Scientist: The target is an ankyrin repeat domain-containing protein from Rickettsia, possibly just one domain of it: MFEKLIEAIKAENTAEAQKLIAQMDTNELSKVNNDGDTTLSLAVLYRLEKVCELLIPRMSEQAINHIDNQWQHSFKYS

The starting design is a 67-residue minibinder: NESEFEKEAKEIEAVLEELAKLARSPAEKFFIKILFRMLKKKSPEVLRKVKILAKKLKKEIKKELAQ

Co-folded model of the target and the binder:
């Protein structure tokens, strides 16, 4: 489920992302892949407003704290 | 305690207002807008998440300005 959500975000498929988020629990939403990507960091990168709004309340504080490296990536390519 | 909640929310809002003035990239401006919206939901759980994110964003913006 996590990998499918990452794919939907990268494809900017907001409808699919919302469906996946509704089916996932906090643990799945809060995962970090081997590249250091989180669902939130990618949603910011692709500027998916609704996805960000759905993720922020659902992600663990540990996962939120992990995104420091992703901030540099997201902000450089804007 | 709602009094403590409102004090913390005001502090975070002030930080976001400062960051909105300093932010230079569209991604930063986008995310600040999202954080303002989340802050207005008046949820203690959301407030904790917004506080963490605002602190991290502030650190990144200050780092960029120092370069």
């Amino acid at each position: 489920m996590f990998e499918k959500l990452i794919e939907a975000i990268k494809a900017e498929n907001t409808a699919e992302a919302q469906k996946l988020i509704a089916q996932m629990d906090t643990n799945e939403l809060s995962k970090v892949n081997n590249d250091g990507d989180t669902t939130l960091s990618l949603a910011v990168l692709y500027r998916l407003e609704k996805v960000c709004e759905l993720l922020i309340p659902r992600m663990s504080e540990q996962a939120i704290n992990h995104i420091d490296n992703q901030w540099q990536h997201s902000f450089k390519y804007s | 305690n709602e009094s403590e909640f409102e004090k913390e929310a005001k502090e975070i809002e002030a930080v976001l207002e400062e960051l909105a003035k300093l932010a230079r990239s569209p991604a930063e401006k986008f995310f600040i807008k999202i954080l303002f919206r989340m802050l207005k939901k008046k949820s203690p759980e959301v407030l904790r998440k917004v506080k963490i994110l605002a602190k991290k964003l502030k650190k990144e913006i200050k780092k960029e300005l120092a370069q």

Where do they meet?

Colleague: On binder helix 2, Phe30, Phe31, Ile34 and Met38 cover a surface that includes target Val44, Cys52, Ile56 and Trp71, while Arg37 pairs with target Glu49 and Glu53. On binder helix 3, Lys49 hydrogen-bonds to the target backbone, and Ile52 and Leu53 rest against target Ile64. The structures are computed, and every change in binding is a prediction rather than a measurement.

Scientist: Call the best design so far the template. What does Pro26→Glu + Lys63→Tyr + Glu64→Tyr do to it?

Colleague: Predicted affinity stays about the same. All three positions are peripheral. In helix 2, Glu26 grazes target Arg47 as the proline does, but no longer target Ser78. In helix 3, Tyr63 finds no lasting partner and Tyr64 only brushes target Gln72 and Lys76. The template stands.

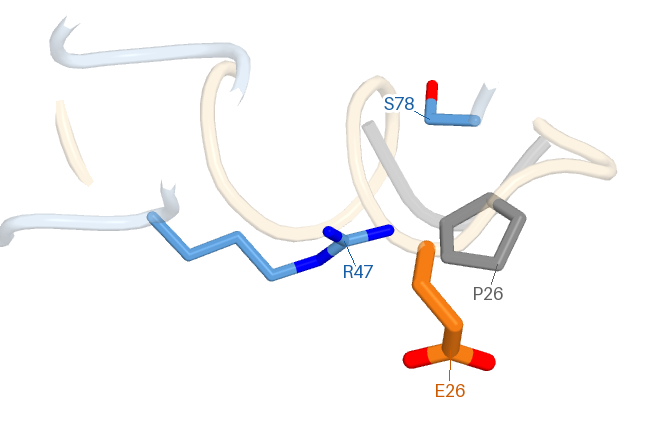
Pro26→Glu near target Arg47 and Ser78, with the old side chain gray, the new one orange and target residues blue. These views use one predicted model apiece and draw its polar contacts as dashes; the text goes by what most predictions agree on, which may be fewer bonds.

Scientist: What about Pro26→Val + Glu64→Val?

Colleague: The predicted effect is neutral, so neither is kept. Val26 sits more fully against target Arg47, while Val64 gives up a faint contact with target Phe75. These changes at the rim seem to matter little.

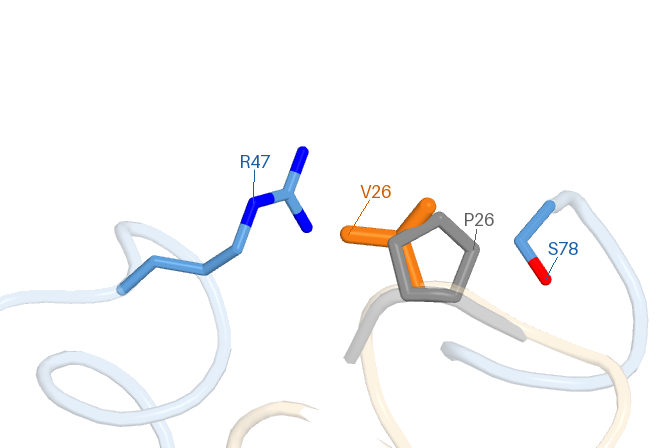
Pro26→Val beside target Arg47 and Ser78.

Scientist: And Ala27→Ile + Ile52→Tyr?

Colleague: There is no real predicted change, and the template stays. In helix 2, Ile27 trades alanine's fit against target Phe75 for glancing contacts nearby. Tyr52 keeps target Glu61 but leaves target Ile64. Binder Leu57 and Glu60 now reach target Trp71, which may compensate.

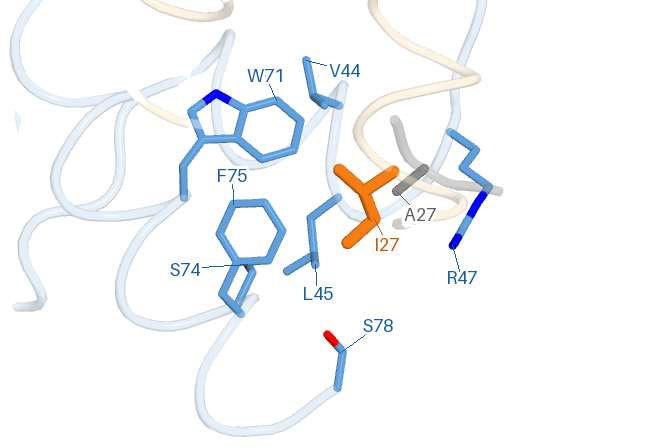
Ala27→Ile among target Val44, Leu45, Arg47, Ser74 and Phe75.

Scientist: How does Phe31→Ile + Ile34→Tyr + Glu60→Arg fare?

Colleague: It gives a large predicted loss. In the template, Phe31 lies against target Val44 and Trp71, Ile34 against target Glu49, Cys52 and Glu53, and Glu60 against target Gln72 and Phe75. The new design cannot be placed reliably on the target, so no contacts show which substitution is responsible.

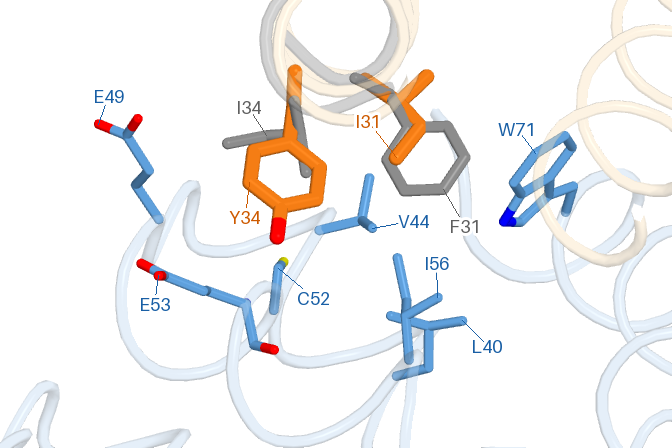
Phe31→Ile + Ile34→Tyr with target Val44, Glu49, Cys52, Glu53 and Trp71.

Scientist: What happens with Phe31→Leu + Lys56→Asn?

Colleague: Predicted affinity increases, and this design becomes the template. Leu31, smaller but still hydrophobic, keeps target Val44 and Trp71. In helix 3, Asn56 still touches target Asp68, but lacks lysine's salt bridge to it and hydrogen bond to the backbone of target Asn65. Binder Lys59 takes over the salt bridge, perhaps because the shorter side chain leaves room. Either substitution could account for the gain.

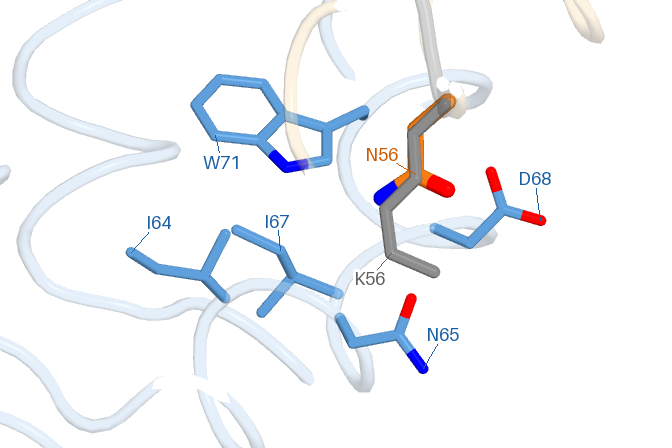
Lys56→Asn near target Asn65 and Asp68.

Scientist: From there, what about Lys49→Trp + Ile52→Ser + Asn56→Thr?

Colleague: The predicted effect is strongly negative. No dependable model of the complex emerges, so any explanation is tentative. Tryptophan lacks the flexible amine with which Lys49 bonds to the backbone of target Pro57 and Met59, and serine offers little to replace Ile52 against target Ile64. The part played by Thr56 is unclear.

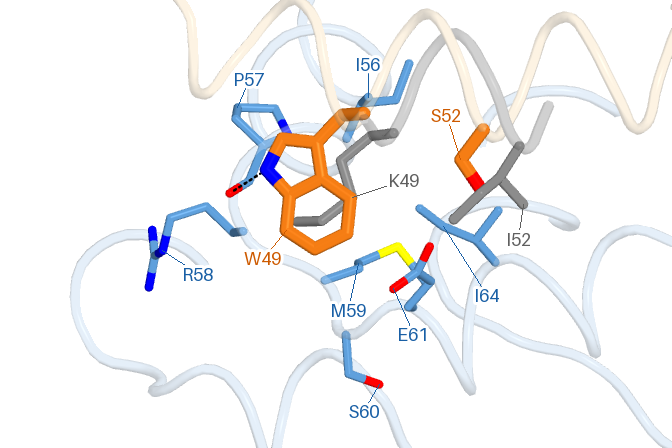
Lys49→Trp + Ile52→Ser with target Pro57, Met59, Glu61 and Ile64.

Scientist: And Lys59→Ile + Lys63→Arg?

Colleague: Predicted affinity holds level, and neither is carried forward. Ile59 loses the salt bridge to target Asp68, Arg63 skims target Gln72 as lysine does, and binder Asn56 picks up target Ile67. That bridge appears dispensable in this combination.

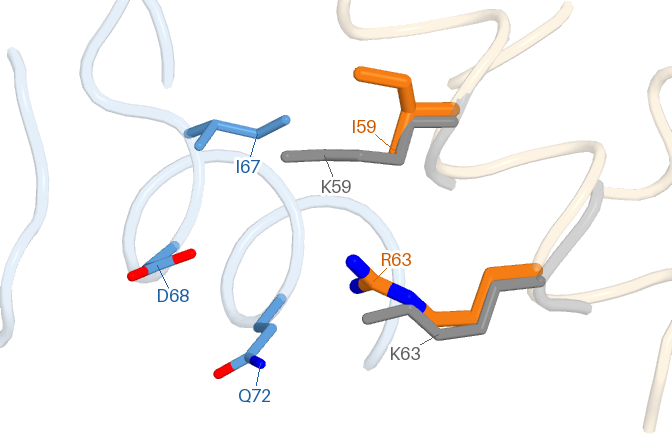
Lys59→Ile + Lys63→Arg near target Ile67, Asp68 and Gln72.

Scientist: What does Arg24→Lys + Asn56→Lys give?

Colleague: A predicted loss. Position 24, in a binder loop, has no lasting target contact either way. Lys56 regains its salt bridge to target Asp68 and hydrogen-bonds to target Asn65, while binder Lys33 loses its bridge to target Glu49. This suggests asparagine suits position 56 better despite lysine's richer contacts, though the loop substitution could contribute.

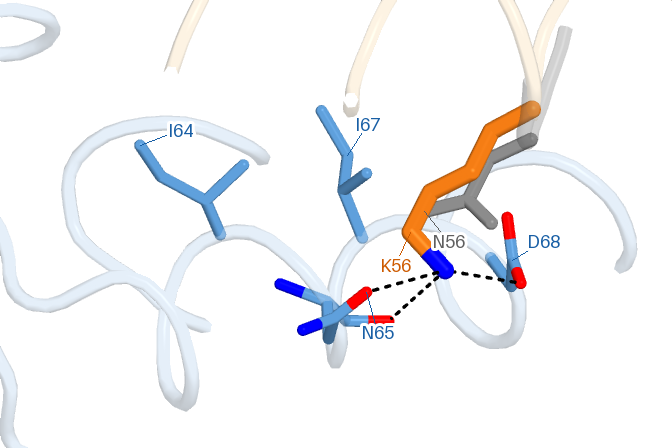
Asn56→Lys beside target Asn65 and Asp68.

Scientist: How about Arg48→Trp + Lys63→Arg?

Colleague: Predicted affinity decreases. In helix 3, Arg48 forms a salt bridge with target Glu61, whereas uncharged tryptophan can only lean on it. Binder Lys49 also loses touch with that glutamate, and binder Glu60 comes near the like charge of target Asp68. Arg63 still only skims target Gln72, making Trp48 the likelier cause.

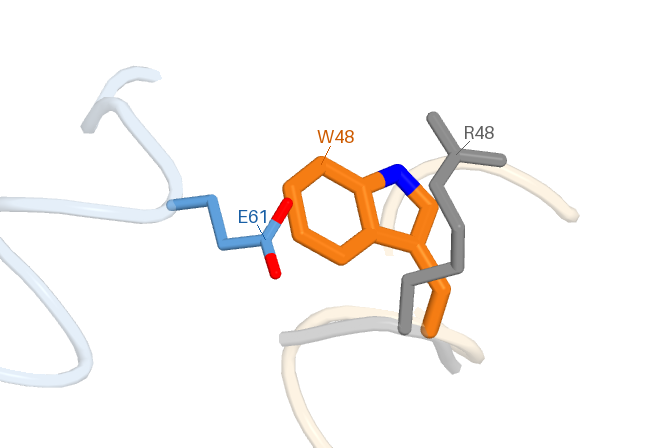
Arg48→Trp beside target Glu61.

Scientist: And Asn1→Ser + Val46→Ala + Val50→Ile?

Colleague: The predicted effect is positive, and all three enter the template. In helix 3, Ala46 touches target Pro57 less than valine does, while positions 1 and 50 stay off the target. Binder Lys41 gains a salt bridge to target Glu53. The helices may settle differently, but the substituted residues' own contacts do not explain the gain.

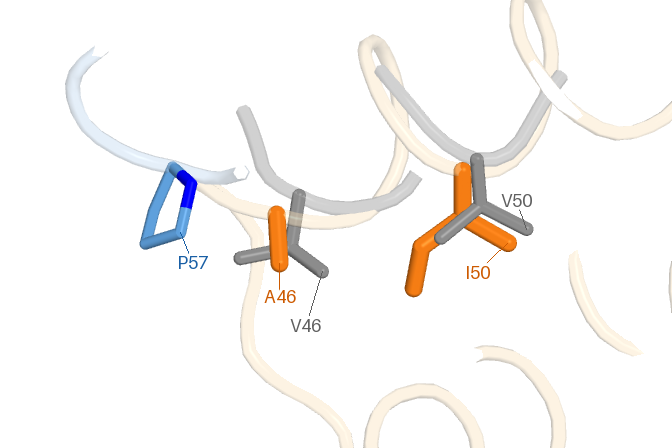
Val46→Ala + Val50→Ile with target Pro57.

Scientist: What follows from Ser25→Trp + Ile34→Arg + Asn56→Tyr?

Colleague: Predicted affinity decreases sharply. All three make new contacts: loop residue Trp25 with target Lys76, Arg34 through salt bridges with target Glu49 and Glu53, and Tyr56 with target Asp68 and Trp71. But Asn56's hydrogen bond to target Asn65 goes, binder Lys33 and Arg37 lose their bridges to target Glu49, and binder Leu53 leaves target Leu40. The larger side chains may displace more than they add.

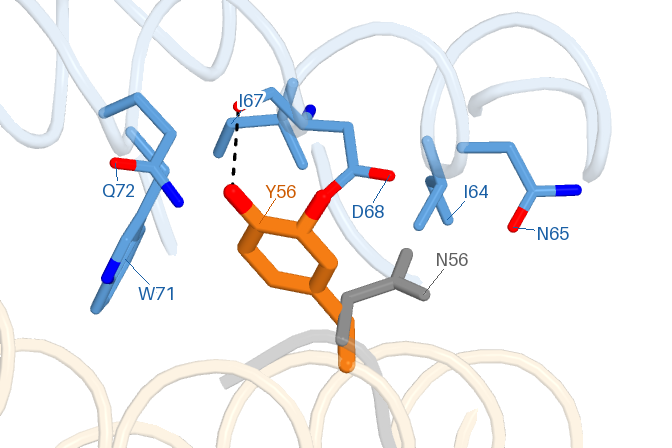
Asn56→Tyr among target Asn65, Asp68 and Trp71.

Scientist: What about Glu28→Gln + Phe30→Asn + Arg37→Lys, all in helix 2?

Colleague: That design shows a large predicted loss. The Phe30 ring spans target Val44, Arg47, Glu49 and Cys52, while small, polar asparagine keeps only the arginine. Gln28 shifts from target Trp71 to Phe75, and Lys37 preserves both salt bridges. The missing ring is the most plausible cause.

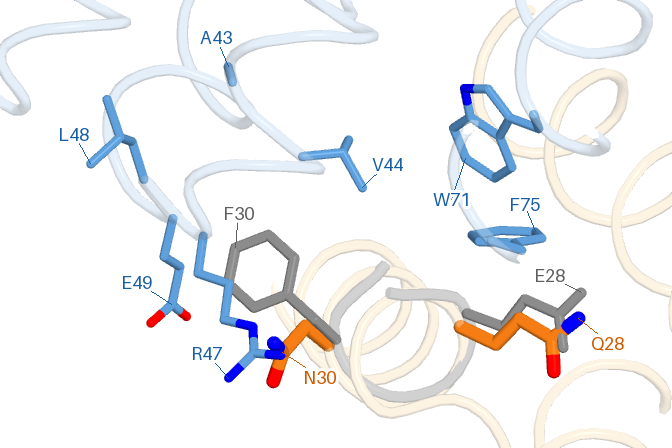
Glu28→Gln + Phe30→Asn with target Val44, Arg47, Glu49, Trp71 and Phe75.

Scientist: And Phe30→Ala + Met38→Ile?

Colleague: The predicted effect is strongly negative. Ala30 hardly reaches target Glu49, and Ile38 retains target Glu53 and Ile56 but lacks methionine's reach to target Pro57. Both shrink the covered surface, so both may contribute.

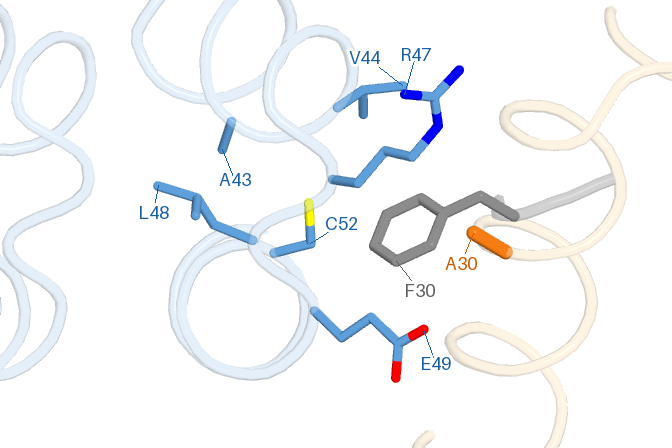
Phe30→Ala facing target Val44, Arg47, Glu49 and Cys52.

Scientist: How does Lys49→Ile + Glu60→Phe + Gln67→Trp compare?

Colleague: It brings a steep predicted loss. Ile49 lies against target Ile56 and Ile64, but its side chain cannot hydrogen-bond to the backbone of target Pro57 and Met59. Phe60 moves from target Trp71 to Gln72 and Phe75, and terminal Trp67 finds no stable partner. Losing those backbone bonds would also fit the Trp49 design, although neither isolates the position.

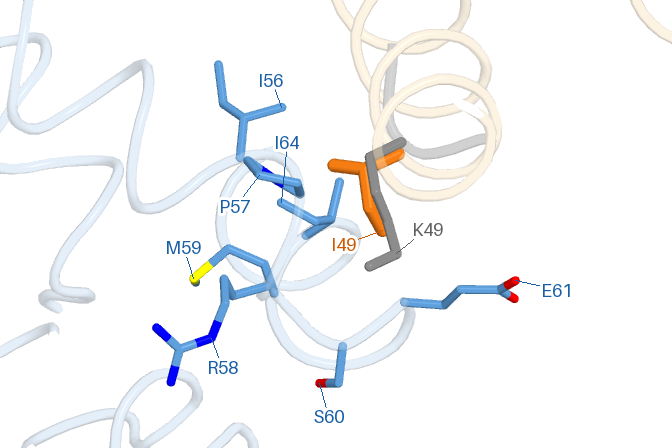
Lys49→Ile with target Ile56, Pro57, Met59 and Ile64.

Scientist: What does Arg37→Gly + Glu60→Leu do?

Colleague: Predicted affinity is essentially unchanged, and the template stays. Gly37 forfeits the bridges to target Glu49 and Glu53, and binder Lys33 loses its bridge too. Leu60 keeps target Trp71 and adds target Gln72. Either those bridges are worth little, as is common for charges exposed to water, or the leucine offsets their loss.

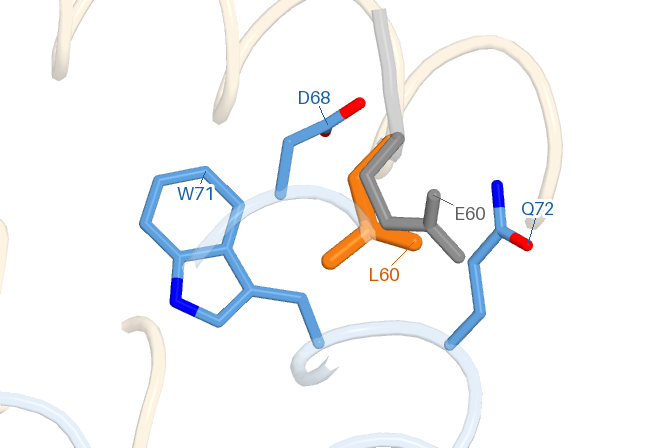
Glu60→Leu near target Asp68, Trp71 and Gln72.

Scientist: And Glu28→Ile + Glu45→Val + Ile52→Asn?

Colleague: Predicted affinity decreases greatly. Ile28 still meets target Trp71, and Val45 in helix 3 still only grazes target Pro57. Asn52, however, leaves target Ile64 and merely brushes target Glu61 and Asn65. Taken with the serine and tyrosine designs, this suggests position 52 needs a sizeable nonpolar surface.

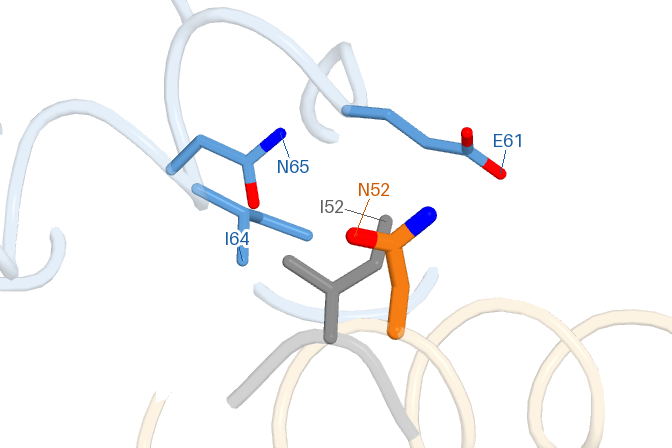
Ile52→Asn beside target Glu61, Ile64 and Asn65.

Scientist: What about Phe30→Leu + Leu57→Lys?

Colleague: The predicted loss is large. Leu30 keeps the ring's partners except target Cys52. In helix 3, Lys57 still touches target Trp71 but puts a charge where leucine is nonpolar, and binder Leu53 loses target Leu40. Either substitution could be costly.

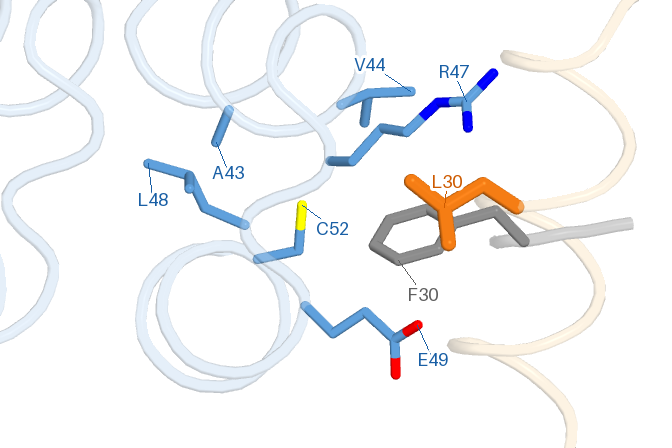
Phe30→Leu with target Val44, Arg47, Glu49 and Cys52.

Scientist: And Phe30→Asn + Met38→Ile?

Colleague: The predicted effect is heavily negative. Asn30 makes only faint contact with target Arg47 and Glu49, Ile38 again misses target Pro57, and binder Leu53 leaves target Leu40. Binder Ile34 picks up target Cys52, as in every design lacking Phe30, apparently without making up the difference.

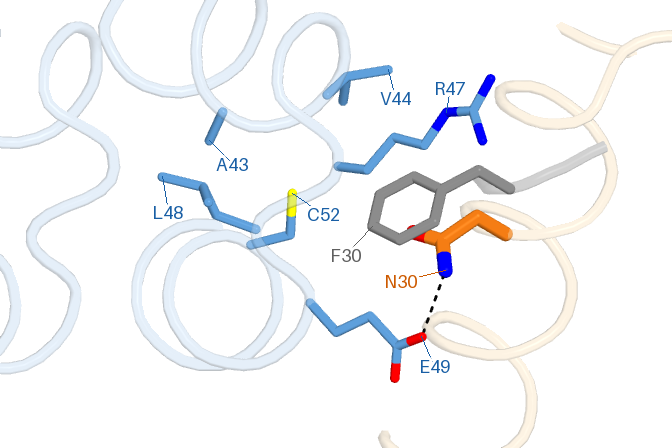
Phe30→Asn facing target Val44, Arg47, Glu49 and Cys52.

Scientist: Which design is best overall?

Colleague: The one carrying Asn1→Ser + Phe31→Leu + Val46→Ala + Val50→Ile + Lys56→Asn. It has a confidently modelled interface and a large predicted gain over the start. Its sequence is: SESEFEKEAKEIEAVLEELAKLARSPAEKFLIKILFRMLKKKSPEALRKIKILAKNLKKEIKKELAQ

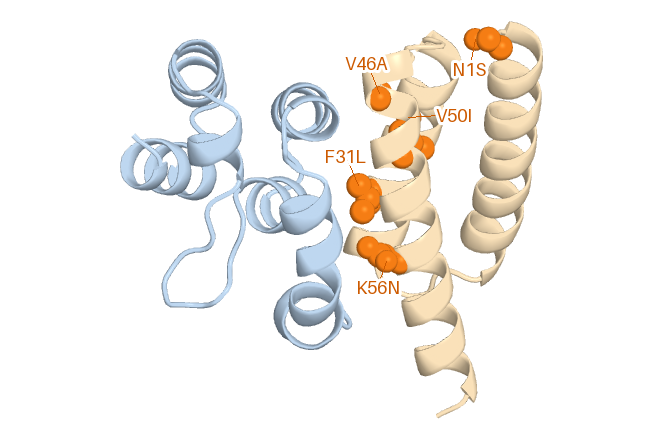
The final complex, with the target pale blue, the binder pale orange and side chains that differ from the start as orange spheres.

Scientist: So what does this target want from a binder?

Colleague: The predictions favor a hydrophobic core with a few well-placed polar groups, though the substitutions come in sets, so each position's role is inferred. On helix 2, they favor phenylalanine at 30 across target Val44, Arg47, Glu49 and Cys52, leucine at 31 against target Trp71, and methionine at 38 reaching target Pro57.

On helix 3, they favor arginine at 48 paired with target Glu61, and lysine at 49 bonded to the backbone of target Pro57 and Met59. Nonpolar side chains at 52, 53 and 57 cover target Leu40, Ile56, Ile64 and Trp71, with a compact asparagine at 56 beside target Asn65.

Binder positions 26, 63 and 64 look tolerant, and the salt bridges from 37 and 59 appear negotiable. The predictions argue against shrinking Phe30, removing the charge at 48 or 49, putting a small polar residue at 52, or adding bulky side chains whose new contacts come at the expense of existing ones.